Varying a minibinder against a Bacillota histidine phosphatase

The surface this binder covers belongs to a histidine phosphatase family protein from Bacillota, and it is built from two stretches of short helices and loops. One, near the start of the chain, sets several acidic side chains among arginines, a tyrosine and a few nonpolar residues. The other runs from a loop into a helix, offering a leucine and an isoleucine amid polar and acidic neighbors.

Target sequence: MNIYLLRHGQTDMNRYGIFNSYTDIELNDSGRKQAELLGKRMMNYNIDIIYSSDLGRVAETSEIINAYTDTEIIFKEELREINMGAWETLSVEQRYINDEAYASEWHKHLEDLPYPNGECGRDVSRRAMRVIDEIKKKQYENVAIVTSGGTIKILLCEILGLEQYKRFNMQIDNCSISIVSYDIQNNKQIVKCINDTGHLENLIQQYGI

Starting binder sequence: DAERNRRFLESMARRFAEYSQKIVADNGPKDPKEMERALRNLLKVYIHQFENFLMRVFGPQHRGIFDFF

Computed backbone of the complex, before any changes:
Amino acid sequence: MNIYLLRHGQTDMNRYGIFNSYTDIELNDSGRKQAELLGKRMMNYNIDIIYSSDLGRVAETSEIINAYTDTEIIFKEELREINMGAWETLSVEQRYINDEAYASEWHKHLEDLPYPNGECGRDVSRRAMRVIDEIKKKQYENVAIVTSGGTIKILLCEILGLEQYKRFNMQIDNCSISIVSYDIQNNKQIVKCINDTGHLENLIQQYGI
Amino acid sequence: DAERNRRFLESMARRFAEYSQKIVADNGPKDPKEMERALRNLLKVYIHQFENFLMRVFGPQHRGIFDFF
């Protein structure tokens, strides 16, 4: 079984470097173009089903992809981005203004500390891995999971046996492809690809990174 | 802390102005619909930050808004 981890298309928050999780922000025009190119690429993988976060930007990405894959989309709240709590939309500067001591410890990335009134990486891993475990019990060959950058990094840390604070050492771009292969009989998993953006190469050249 | 609260409000105002200027600049969105959408999304961010500020300053431990009257 192959699981294709797909990050939603670009939003204005991504473009201007504003952190958001549960704040409902739609795709921008670049994000919709990225999702179309991703959908065309995904035609080559014979996708049996799409599991998607229900956040608006992710749902829109999934619908655009599915115009090309023509399968069922199952929406799962468990696939949402990490809940940033009190730091939702705040810059690093604003985090330090509100709580310098906690922000300093949190940004060392030496522990899986939660966002204040939010989640830690392990919280997301528990809920998102329930979706992975549900998928593994089904007879799918090729599954797309459409979600957010933080959730993909968290899943990859869990699969690779890394501490969740190591997720900040990964790059996962908008509409990138990461691939995990599951050998269900032997209970083995292989990360085959992380952050493949080959289908976006012309768009990257025209508009930059 | 009054100094922290003032610094936060100043940061909010400065960042809102900076992002607004980036959106309307020559290298911002060319389509008027994209510009409007970006500005509306920036407003959502500003409102969310301000609501979080109000909750931090006037949240459950500050339910005494009626204590001023």

The binder has 69 residues and meets the target with two helices. Every structure and every change in binding described here is a computer prediction, with nothing measured in the lab. Each candidate adds one mutation to the running best, which at first is the starting design.

1. E34H changes a glutamate on the binder's second helix that hydrogen-bonds to the backbone of target D29, while lying near the negative charges of both D29 and D12. Predicted binding is essentially unchanged, so the starting design stays. The histidine hydrogen-bonds to target D12, but binder N41 loses its own bond to that residue. Gains and losses may simply cancel.

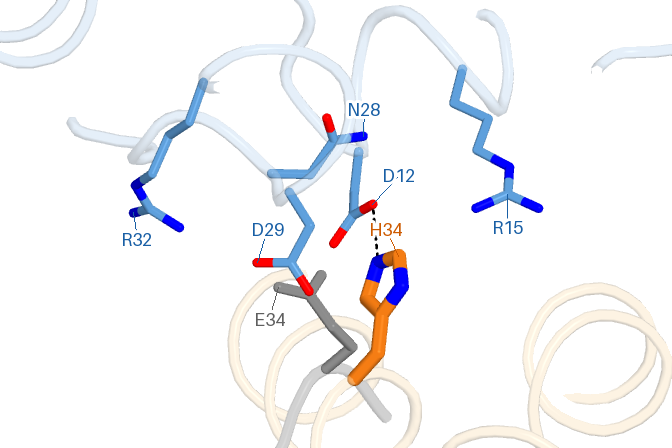
E34H with the old side chain in gray, the new one in orange, and target D12, R15, N28, D29 and R32 in blue. Only one of the repeated predictions is pictured each time, with dashes for its possible hydrogen bonds; the text goes by what most predictions agree on, which may be fewer bonds.

2. N41D replaces the second-helix asparagine that hydrogen-bonds to target D12 and rests against I25. The mutation is favored by the calculation and joins the running best. The aspartate still touches I25, but it sits near the like charges of target D12 and E26, so its own contacts do not explain the gain. Changes elsewhere may contribute: binder R15 forms a salt bridge with target E93, and binder D26 hydrogen-bonds to target Y16.

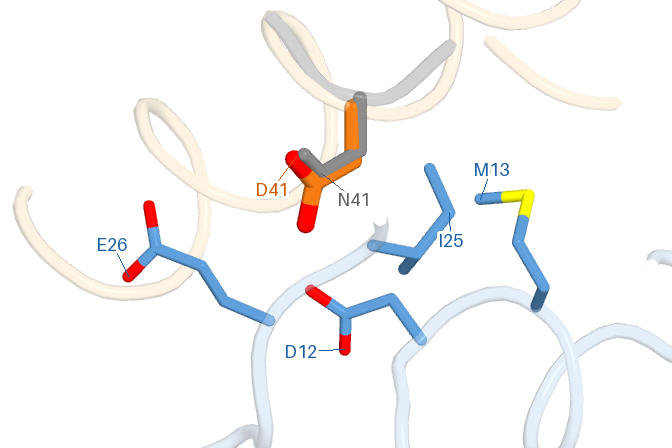
N41D beside target D12, M13, I25 and E26.

3. Q49H alters a second-helix glutamine that lies against target L90 and hydrogen-bonds to Q94 and the backbone of T89. The predicted effect is strongly negative. Histidine keeps contact with T89 and L90 but drops the bond to Q94, and binder R15 loses its hold on target S91. The rigid ring may fit poorly here and unsettle its neighbors.

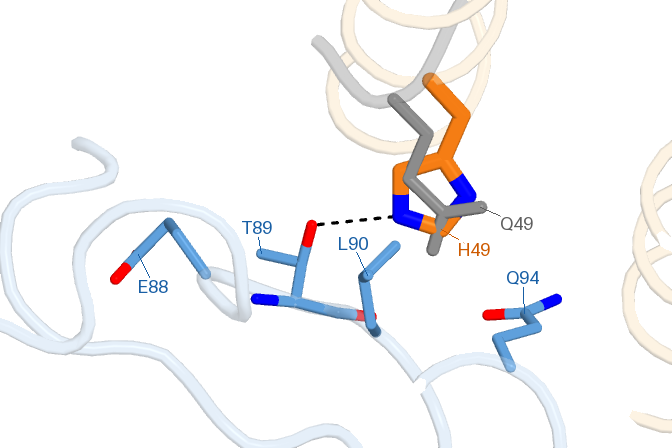
Q49H with target E88, T89, L90 and Q94.

4. E34R reverses the charge of the binder glutamate that touches target D29 and lies near D12. This candidate is predicted to diminish binding. The arginine forms a salt bridge with D12, but it also comes close to target R15. On a patch carrying both charges, the new repulsion may outweigh the new attraction.

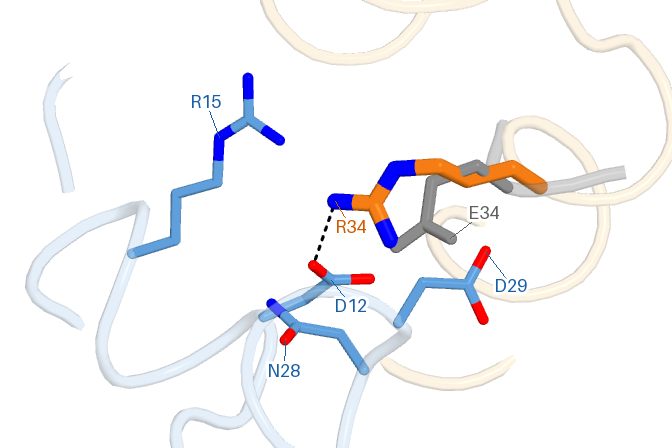
E34R near target D12, R15, N28 and D29.

5. K44Q neutralizes a second-helix lysine that, in the running best, only grazes target D24 and I25. It is disfavored by the calculation. The glutamine brushes the same residues along with target T23, so direct contacts say little about the loss. One possibility is that lysine offers a longer-range attraction to this acidic loop.

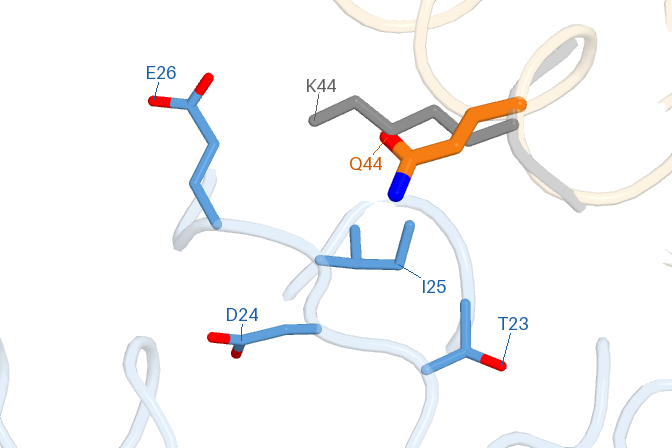
K44Q alongside target T23, D24, I25 and E26.

6. Q49T shortens the binder side chain that spans target T89, L90 and Q94. The predicted effect is neutral, and the running best keeps its glutamine. Threonine hydrogen-bonds to T89 and still touches L90, while binder S11 picks up a bond to Q94. Histidine showed much the same pattern, which suggests that its penalty came from size or shape more than from the missing bond to Q94.

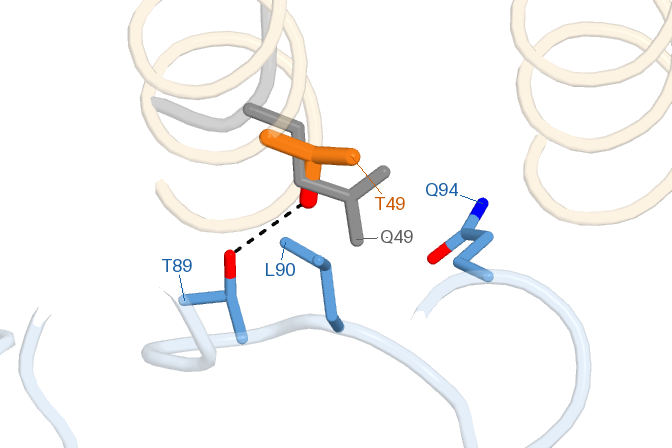
Q49T with target T89, L90 and Q94.

7. E34A trims the binder glutamate beside target D12 and D29 down to a methyl group. The calculation shows no real preference, and E34 stays. Alanine makes no lasting contact with the target, which suggests that the glutamate contributes little on balance, perhaps because charge repulsion offsets its packing.

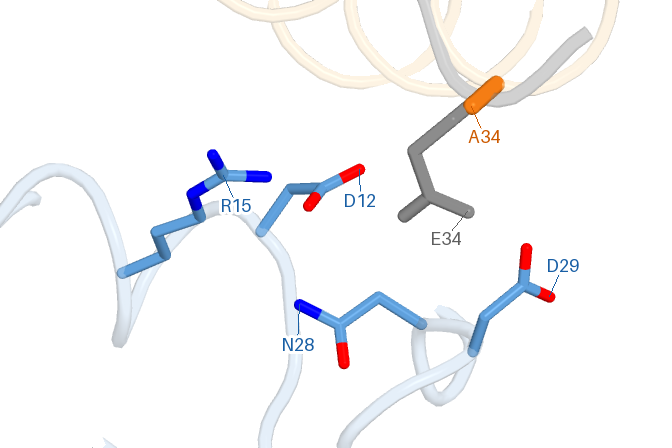
E34A near target D12, R15, N28 and D29.

8. A38V enlarges a second-helix alanine that sits against target D12. The mutation is predicted to diminish binding sharply. Valine touches the same residue, while neighboring binder R37 loses a salt bridge with target D29. The branched side chain may crowd a close approach between the proteins, and valine is also less suited to a helix than alanine.

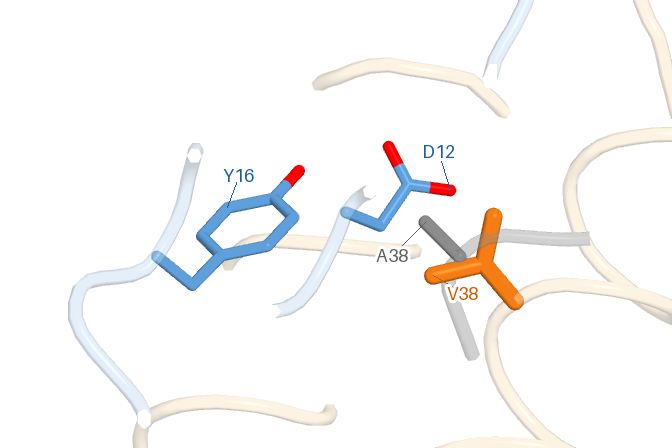
A38V with target D12 and Y16.

9. A38K puts a long, positive side chain in place of the same alanine, next to the acidic target D12. It is heavily disfavored by the calculation. Lysine touches D12 without forming a salt bridge and approaches the positive target R15, while binder D26 loses its bond to target Y16. Lack of room is again plausible, with repulsion as an added cost.

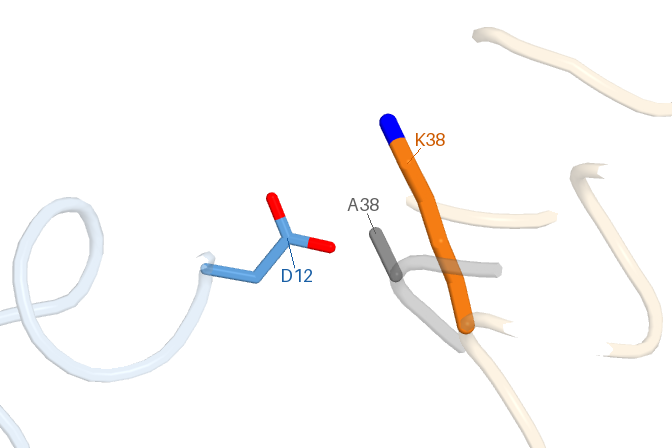
A38K next to target D12.

10. A38Y swaps that alanine's small contact with target D12 for an aromatic ring. The predicted effect is large and negative. Tyrosine reaches target N28 as well as D12, but across the interface binder R15 loses contacts with target S91 and E93. With branched, charged and aromatic replacements all faring badly, size is the likeliest common cause.

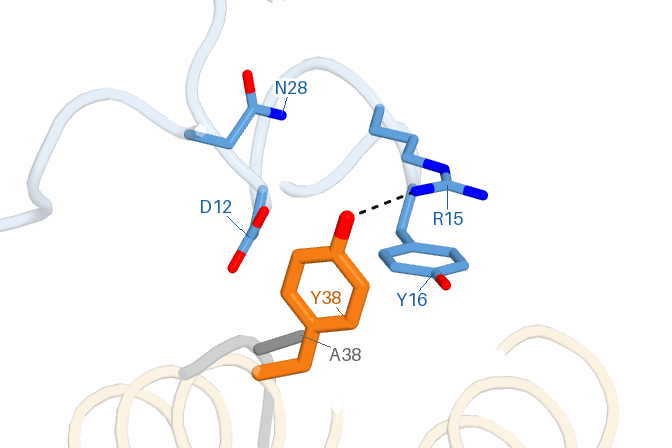
A38Y among target D12, R15, Y16 and N28.

11. R15E reverses a charge on the binder's first helix, where the arginine hydrogen-bonds to target S91 and forms a salt bridge with E93. The change is predicted to boost binding and is carried forward with N41D. Glutamate keeps the S91 bond and settles against target Q94, despite the like charge of E93 nearby. Binder S11 switches its hydrogen bond from E93 to Q94, and binder V45 gains contact with target I18. This adjusted fit may be worth more than the salt bridge.

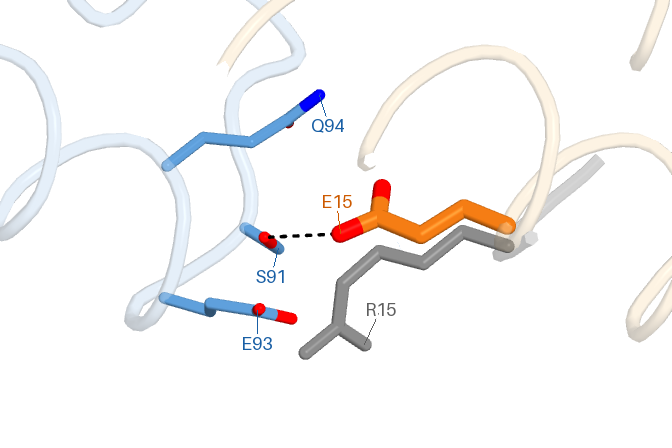
Binder mutation R15E with target S91, E93 and Q94.

12. N27Y replaces an asparagine at the end of the first helix that hydrogen-bonds to target R15 and Y16. The predicted effect is positive, making this candidate the running best. Tyrosine lies against target D12 and hydrogen-bonds to both D12 and R15. Salt bridges also appear between binder E34 and target R32, and between binder R37 and target D12. The longer side chain probably helps seat this end of the binder on the charged patch.

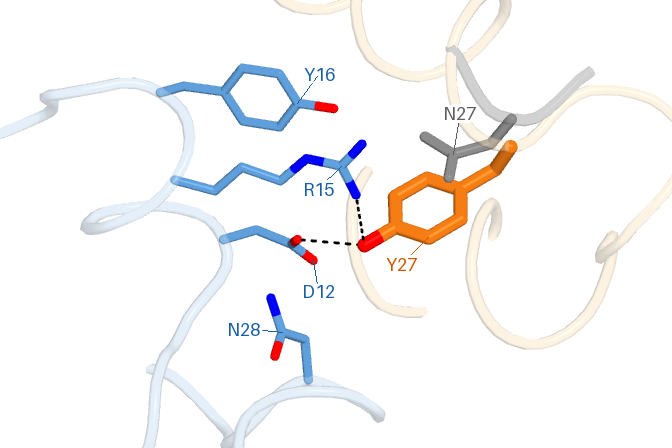
N27Y with target D12, R15, Y16 and N28.

13. V45S puts a small polar residue in place of a second-helix valine nestled against target M13, I18 and T89. This mutation is disfavored by the calculation. Serine still touches T89 and hydrogen-bonds to it through its own backbone, but the contacts with M13 and I18 are gone. The polar bond apparently cannot make up for the lost hydrophobic packing.

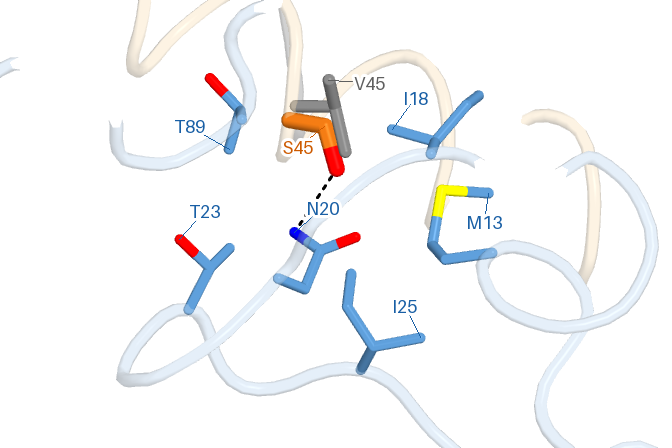
V45S with nearby target residues, including M13, I18 and T89.

14. H48V changes a second-helix histidine that leans on target E88 and T89. Predicted binding holds about level, so the running best keeps H48. Valine retains only the T89 contact, which suggests that neither the ring nor its contact with E88 is essential.

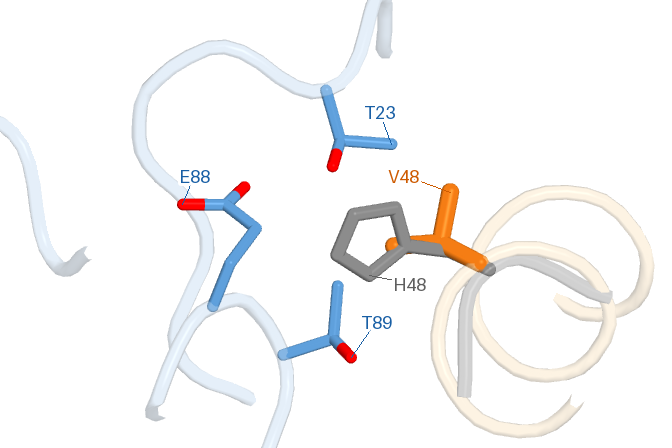
H48V beside target T23, E88 and T89.

15. D41Y replaces the binder aspartate that now touches target I25 and hydrogen-bonds to the backbone of E26, close to that residue's negative charge. It is predicted to diminish binding greatly. Tyrosine rests on I25 and E26 and hydrogen-bonds to E26. However, binder Y27 no longer lies against target D12, and binder E34 loses its bonds to target D29 and R32. The bulky ring may win its own contacts at the expense of the surrounding network.

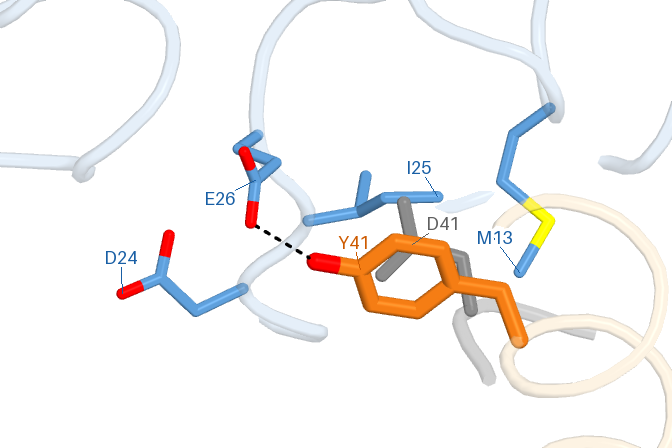
D41Y with target M13, D24, I25 and E26.

The best design overall is candidate 12, which carries R15E, N27Y and N41D. It is strongly favored by the calculation over the starting design, and its interface is predicted with confidence.

Final binder sequence: DAERNRRFLESMAREFAEYSQKIVADYGPKDPKEMERALRDLLKVYIHQFENFLMRVFGPQHRGIFDFF

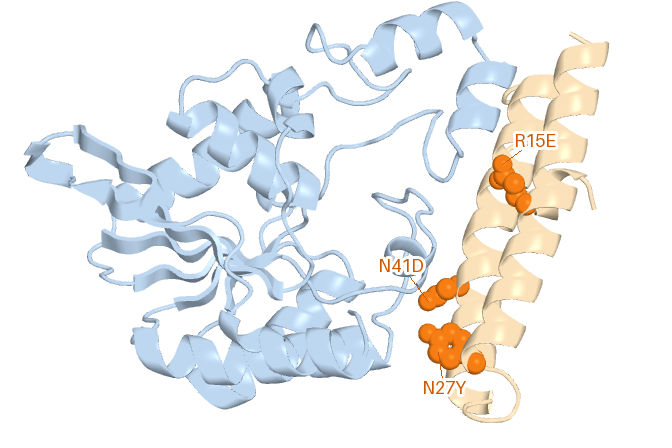
The final complex, with the target in pale blue, the binder in pale orange, and the side chains changed by R15E, N27Y and N41D as orange spheres.

The predictions favor a binder that combines hydrophobic packing with well-placed hydrogen bonds. On the first helix, F8 covers target L90, Q94, I97 and N98, while binder Y19, K22 and I23 gather around target Y16, though no candidate tests these positions. At binder position 15, glutamate is preferred over arginine beside target S91 and Q94. At position 27, the preference is for a tyrosine that reaches target D12 and R15.

On the second helix, the predictions favor a tiny alanine at 38, a compact aspartate at 41, a positive lysine at 44, and a hydrophobic valine at 45 against target M13 and I18. Binder position 49 accepts glutamine or threonine, either of which hydrogen-bonds to target T89. There is also freedom at 34, where histidine and alanine are tolerated, and at 48, where valine is.

The changes to avoid most, by these predictions, are larger side chains at 38, tyrosine at 41 and histidine at 49, followed by arginine at 34, glutamine at 44 and serine at 45. Charge alone is a poor guide on this surface: two of the favored mutations put an acidic side chain near acidic target residues, so each choice is best judged together with its effect on neighboring contacts.